The target is a PIN domain-containing protein from Bacteroidota: MKDREIKVIFDTNVWISFLIGKSLSKLKHLISNGVVKIVTTDQLLLEIKKVSQREKLKKYFPPDSVNDLIDLLESIAVKVEISPTHFVSRDPKDNFLLDLIDYAKADFLVTGDKDLLELNPFKTAQIVTPSTFASVLERY

The starting nanobody, numbered sequentially along its chain, is: QVQLVESGGGLVRTGGSLRLSCAASGSINYIFIAKWYRQAPGLQREWIATIGSLGGTEYASSVEGRFTGSRENEETVYLYLNNLEPEDTAVYYCEVFPISEDDDYWGQGTQVTVSS

Co-folded model of the target and the binder:
């Protein structure tokens, strides 16, 4: 049986954790092997840039790593244009991730946000923590 | 309002093993990154291990091959200390990074004493 790529959305804090925890090499390997396909949107890319400029976090990033991440995502991710069509939460920042799931038919949203995790499952996606996602990846 | 509790330290003989635990409570729902440090008397705090969000680990050369970090669950990580030597005697600390907050959080430490 031939498995298709897993379409995954990582929220902003998960991306930041990959830069701080040096997990990007493992992720790039999974992408190049066709296991994982990253789904994103312009709003998420802007959030990554904004959060990464906090002084607390800057000291943990390798030189140019944030720009390198953004460039990588621009070149290899499925970038989806979304419009506000679902108002499940009053917080617009939560809703755009749910819209992204729906527009892209994502398989996973990976997050540490309990409010999002409690919505699991949502449409085509499982909403899981990074450690749960890592366990899923071990099956592939 | 985050609390970190390290535990699992104690007195062991050279060659012994211990499992240290770092448990978060309060507003942390998920430990994205945990780092282990140690501080021997009269020395500066030394980084020894990092446990990443996908479970990846990194170690200082002084402990690589002897210490193993792992995640137990969303709020708890472990550090397994094997083949302990007297030079490993120190207070061991856990630091977690709650990315959405301005401050990092540290526990109070757990003492490891390795006797000849």
């Amino acid at each position: 049986m031939k498995d298709r790529e897993i379409k995954v959305i990582f929220d902003t804090n998960v991306w930041i954790s990959f830069l701080i925890g040096k997990s990007l090499s493992k992720l790039k390997h999974l992408i190049s092997n066709g296991v994982v396909k990253i789904v994103t949107t312009d709003q998420l890319l802007l959030e990554i840039k904004k959060v990464s400029q906090r002084e607390k976090l800057k000291k943990y990033f390798p030189p140019d790593s944030v720009n390198d991440l953004i460039d990588l995502l621009e070149s290899i991710a499925v970038k989806v244009e979304i419009s506000p069509t679902h108002f499940v939460s009053r917080d617009p920042k939560d809703n755009f991730l749910l819209d992204l799931i729906d527009y892209a038919k994502a398989d996973f949203l990976v997050t540490g946000d309990k409010d999002l995790l409690e919505l699991n499952p949502f449409k085509t996606a499982q909403i899981v923590t990074p450690s749960t996602f890592a366990s899923v990846l071990e099956r592939y | 309002q985050v609390q970190l509790v390290e535990s699992g330290g104690g007195l062991v003989r050279t060659g012994g093993s211990l499992r240290l635990s770092c448990a978060a409570s309060g507003s942390i729902n998920y430990i994205f990154i945990a780092k282990w440090y140690r501080q021997a008397p009269g020395l500066q705090r030394e980084w020894i291990a990092t446990i990443g969000s996908l479970g990846g680990t990194e170690y200082a050369s002084s402990v690589e091959g002897r210490f193993t970090g792992s995640r137990e669950n969303e709020e708890t990580v472990y550090l397994y200390l094997n083949n302990l030597e007297p030079e490993d005697t120190a207070v061991y600390y856990c630091e977690v990074f709650p990315i959405s907050e301005d401050d990092d959080y540290w526990g109070q430490g757990t003492q490891v004493t390795v006797s000849s």

All structures and binding effects here are computed predictions, not laboratory measurements.

The first step is S53H/G56F, in the binder's CDR2. S53 hydrogen-bonds to target S17, while G56 has no lasting contact. Would this variant beat the starting design? Most likely, the prediction says, and it becomes the template, the best design so far. H53 reaches target P130 and bonds through its backbone to S23, while F56 lies against target G21 and K22. The larger side chains probably cover more surface, though their contributions cannot be separated.

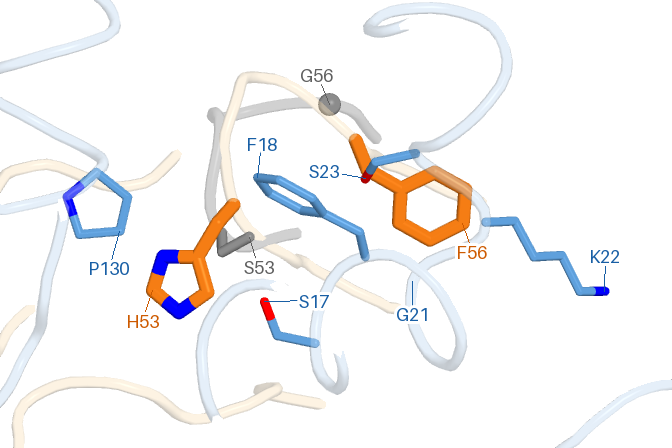
S53H/G56F near target S17, G21, K22, S23 and P130, with old side chains gray, new ones orange and target residues blue. In every panel, a dashed line is a polar contact in that particular model; the description keeps to bonds found in a majority of the models.

In I28H/F32Y/H53S, CDR1's I28 starts with a backbone bond to target K114, F32 with no steady partner, and H53 beside target S23 and P130. Is the variant predicted to bind worse than the template? No, they are comparable, so the template stays. The binder shifts, Y32 hydrogen-bonds to target D11 and the G112 backbone, and S53 regains target S17. Losing CDR1's backbone bonds to target G112 and K114 may offset these gains.

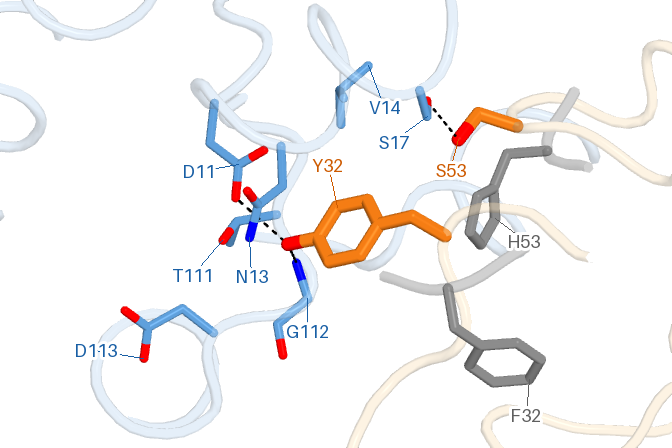
F32Y/H53S near target D11, N13, V14, S17 and G112.

I28L/N29A alters I28, still bonded to target K114, and N29, which rests on target G112. Could it cost the binder some grip? Yes, the predicted grip loosens sharply. L28 finds no steady partner and A29 only grazes target K114. The binder again shifts and loses those backbone bonds, perhaps suffering more because no Y32 compensates.

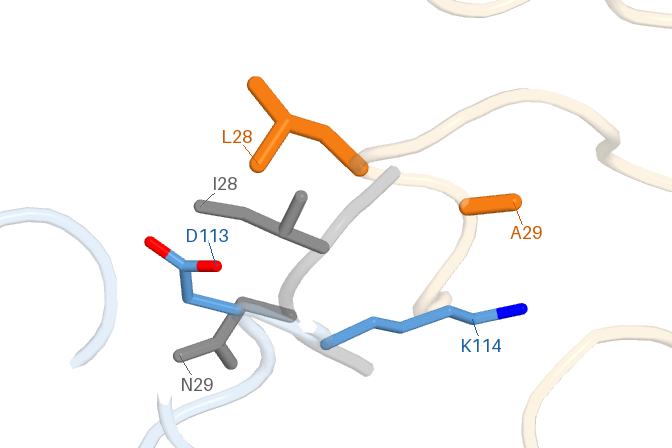
I28L/N29A near target D113 and K114, with the old binder overlaid on the new pose.

F32Y/H53S/L54I revisits the idle F32 and H53's contacts with target S23 and P130, and also replaces L54, which touches target F18 and A134. Is complex formation favored or disfavored? Favored, in the model, and all three replacements enter the template. The binder shifts, and Y32 and S53 form the same bonds as in the second step. I54 settles among target F10, F18, P130 and F133. Its fit in this hydrophobic patch plausibly makes the difference, although the earlier variant also carried H28.

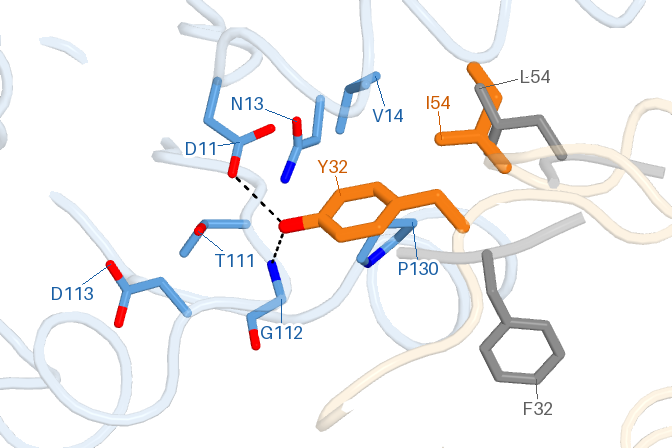
F32Y/L54I near target D11, N13, V14, G112 and P130.

E101D/D102E swaps two CDR3 acids whose backbones bond to target K56. Would the complex be more or less stable? About equally stable, by prediction, so the swap is dropped. D101 disengages, while the longer E102 forms a salt bridge with target R54. The loop appears merely to trade contacts.

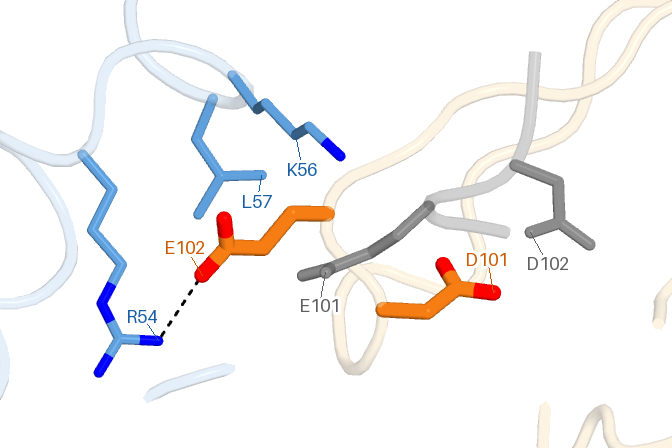
E101D/D102E near target R54, K56 and L57, with the old binder overlaid on the new pose.

I28H/E58D/E101D replaces I28, now without a steady partner, CDR2's E58, salt-bridged to target K26, and E101, bonded to target K56. How does it fare against the template? About equally in the model, and it is set aside. H28 remains idle. The shorter D58 hardly reaches target K26, but D101 pairs with target R54, so one salt bridge may compensate for another.

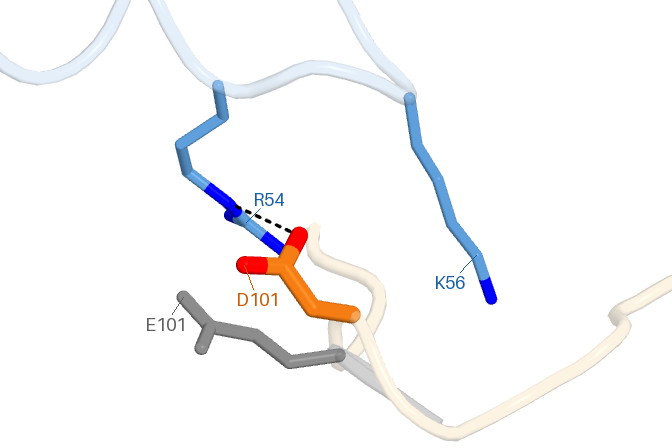
E101D beside target R54 and K56.

Y30S/F97R removes two aromatic rings. CDR1's Y30 lies on target G112, T129 and P130 and hydrogen-bonds to S131, while CDR3's F97 covers target I20 and L57. Would this variant beat the template? Probably not, as it is predicted to fall far short. S30 only brushes target G112, and R97 turns to target Y60. A tiny side chain and a charged one probably cannot replace the rings' broad packing.

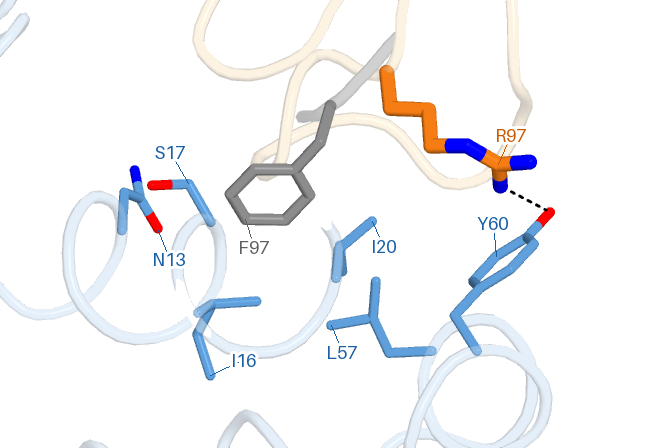
F97R near target I20, L57 and Y60.

S53V/G55L enlarges two small CDR2 residues: S53, bonded to target S17, and G55, which skims target A134. Is predicted binding worse? Yes, much worse. V53 meets target P130 and S131, and L55 meets target F18, S23, K26 and L27. However, the serine's bond disappears, as does binder T57's backbone bond to target K26. Since position 53 has accepted histidine, size there seems an unlikely explanation. Glycine may permit a loop shape that leucine disturbs.

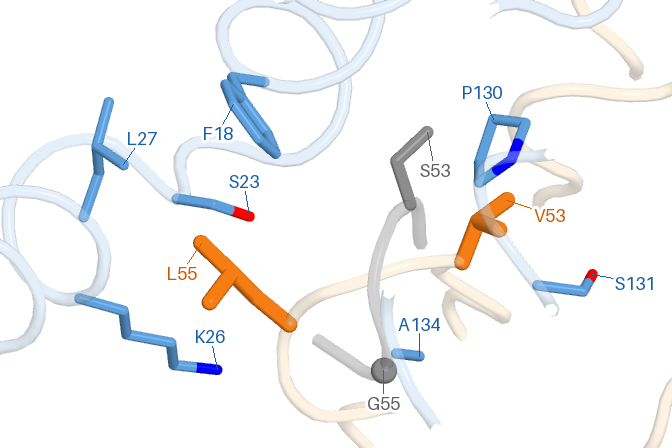
S53V/G55L near target F18, S23, K26, L27, P130 and S131.

Y32F/F97I/E101D involves Y32, bonded to target D11 and G112, F97, resting on target I20 and L57, and E101, bonded to target K56. Could it weaken the grip? Yes, the modelled grip loosens greatly. D101 keeps its backbone bond, and the smaller I97 touches target I20 and Y60. F32 still packs against the target but, lacking a hydroxyl, loses both hydrogen bonds. That is a likely cause, though I97 may share the blame.

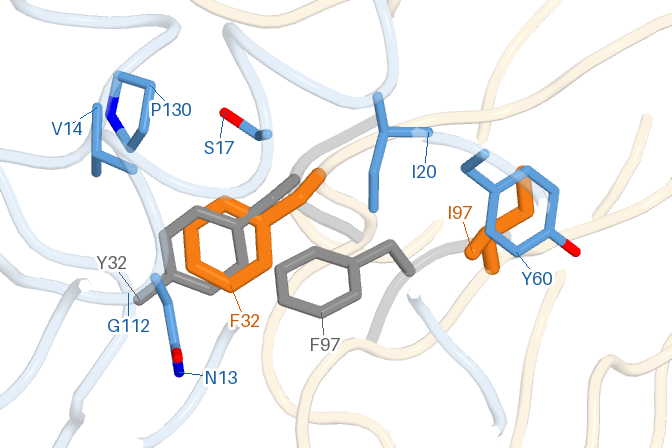
Y32F/F97I near target N13, V14, I20, Y60 and G112.

Before I33D/I99L/D102T, CDR1's I33 touches target S17 and I20, while in CDR3 I99 touches target Y60 and D102 bonds to target K56. Is complex formation favored or disfavored? Neither, the prediction says, and the template stands. D33 keeps both neighbors and adds a hydrogen bond to target S17. This may balance the fading contacts of L99 and T102.

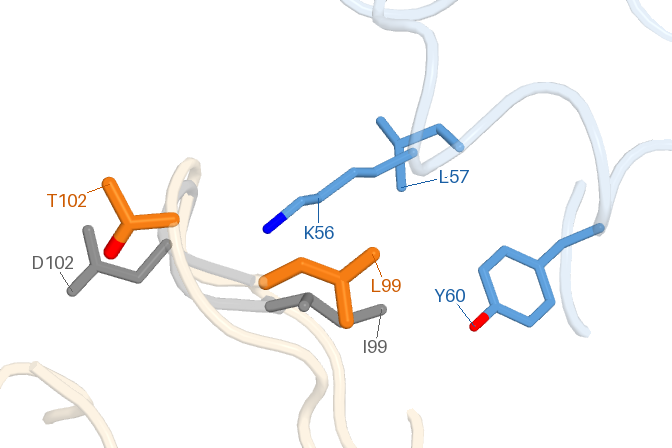
I99L/D102T near target K56, L57 and Y60.

I99Y/D102E again replaces I99, on target Y60, and D102, bonded to target K56. Would the complex be more or less stable? Less stable, as computed. Y99 hydrogen-bonds to target D11 and T111, but E102 scarcely touches target K56, and binder E95 loses target Y60. Because E102 was tolerated earlier, the bulky tyrosine is the likelier cause, perhaps drawing CDR3 away from its usual partners.

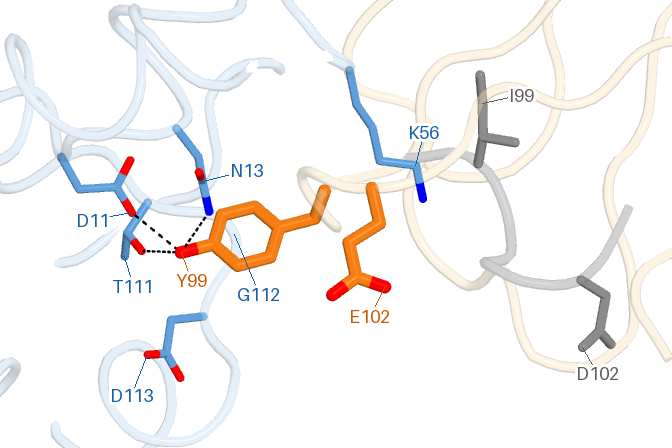
I99Y/D102E near target D11, N13, K56, T111 and G112, with the old binder overlaid on the new pose.

I28H/T57I/E95W changes the idle I28, CDR2's T57, with its backbone bond to target K26, and CDR3's E95, hydrogen-bonded to target Y60. How does it fare against the template? Better, by prediction, and it becomes the new template. H28 only grazes target K114, and I57 preserves the backbone bond. W95 lies against target Y60, while binder D102 gains a salt bridge to target R54. Aromatic packing may suit Y60 better than an acid does, but this step does not isolate W95.

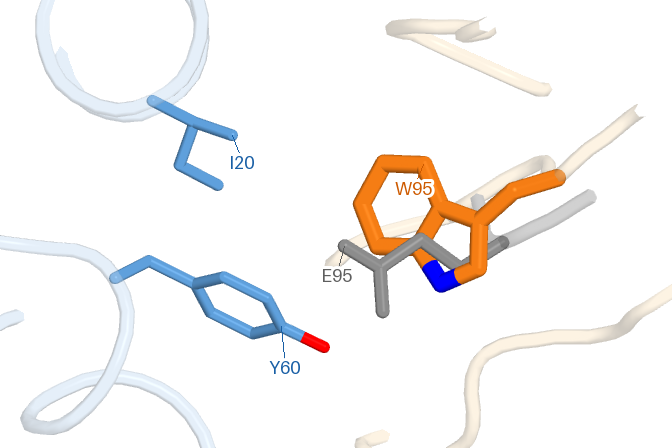
E95W beside target I20 and Y60.

In I57V/I99T/D103R, I57 starts bonded to target K26, and CDR3's D103 salt-bridged to target K56. I99 now spans target N13, I16, S17 and I20. Would the variant beat the template? Probably not, since it is predicted to fall short. V57 keeps the backbone bond, but T99 and R103 hardly touch the target. Threonine probably offers too little hydrophobic surface, and arginine brings positive charge to an already positive region.

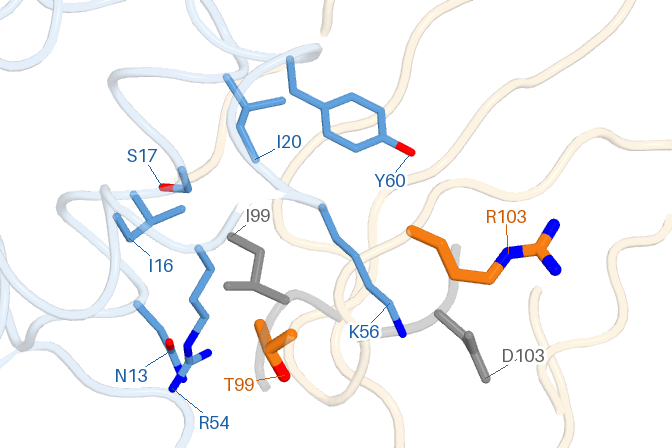
I99T/D103R near target N13, I16, S17, I20, R54 and K56.

K35I/T50L replaces CDR1's K35 and CDR2's T50, which lightly touch target I20 and G21, respectively. Is the variant predicted to bind worse? Yes, worse. I35 remains peripheral and L50 presses on target G21. Meanwhile, binder F97 loses target Y60, and binder I99 loses target N13 and I16. The replacements may displace CDR3, though their own contacts do not explain the result.

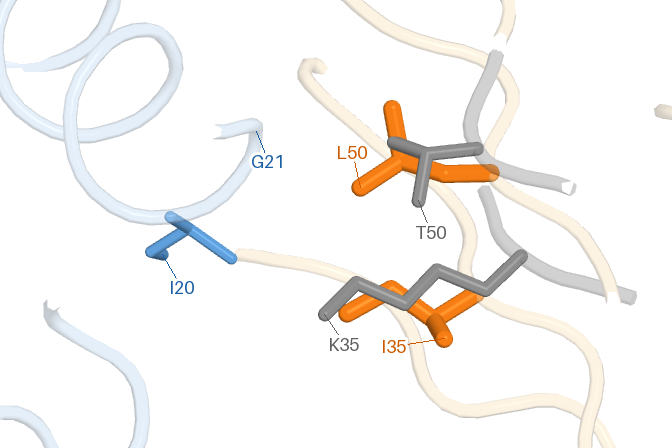
K35I/T50L near target I20 and G21.

Y30R/D102G replaces Y30, which spans target G112, T129, P130 and S131, and D102, paired with target R54. Could it cost some grip? Yes, the predicted grip loosens severely. R30 holds only target G112, and G102 cannot form a salt bridge. Both variants lacking Y30 fare very poorly, suggesting that its ring matters, although each carries another replacement.

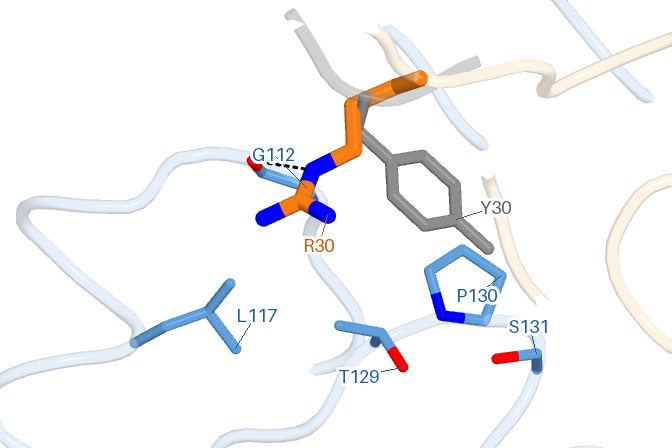
Y30R near target G112, T129, P130 and S131.

The best design carries I28H/F32Y/L54I/G56F/T57I/E95W. It is predicted to bind far better than the start, with a confidently modelled interface.

Its sequence is: QVQLVESGGGLVRTGGSLRLSCAASGSHNYIYIAKWYRQAPGLQREWIATIGSIGFIEYASSVEGRFTGSRENEETVYLYLNNLEPEDTAVYYCWVFPISEDDDYWGQGTQVTVSS

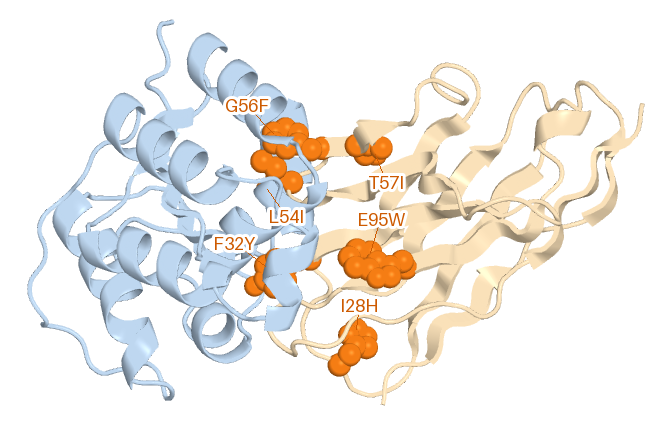
The final complex, with the target pale blue, the binder pale orange and side chains that differ from the start as orange spheres.

The predictions favor two tyrosines in CDR1: Y30 across target T129, P130 and S131, and Y32 bonding to target D11 and G112. In CDR2, they favor a branched hydrophobic I54 among target F10, F18, P130 and F133, and an aromatic F56 along target F18, S23, K26 and L27. Beside these, S53 bonds to target S17, and position 55 stays glycine.

In CDR3, the favored arrangement places aromatic W95 and F97 against target Y60, with F97 and the aliphatic I99 covering target I20. Binder acids at 58, 102 and 103 complement target K26, R54 and K56, though some rearrangement of acids is tolerated.

The predictions disfavor variants that remove the rings at binder positions 30 or 97 or the hydroxyl at 32, enlarge G55, put tyrosine or threonine at 99, or reverse the charge at 103. The pairs I28L/N29A and K35I/T50L also fare poorly. Because every step combines replacements, these preferences for individual positions remain inferences.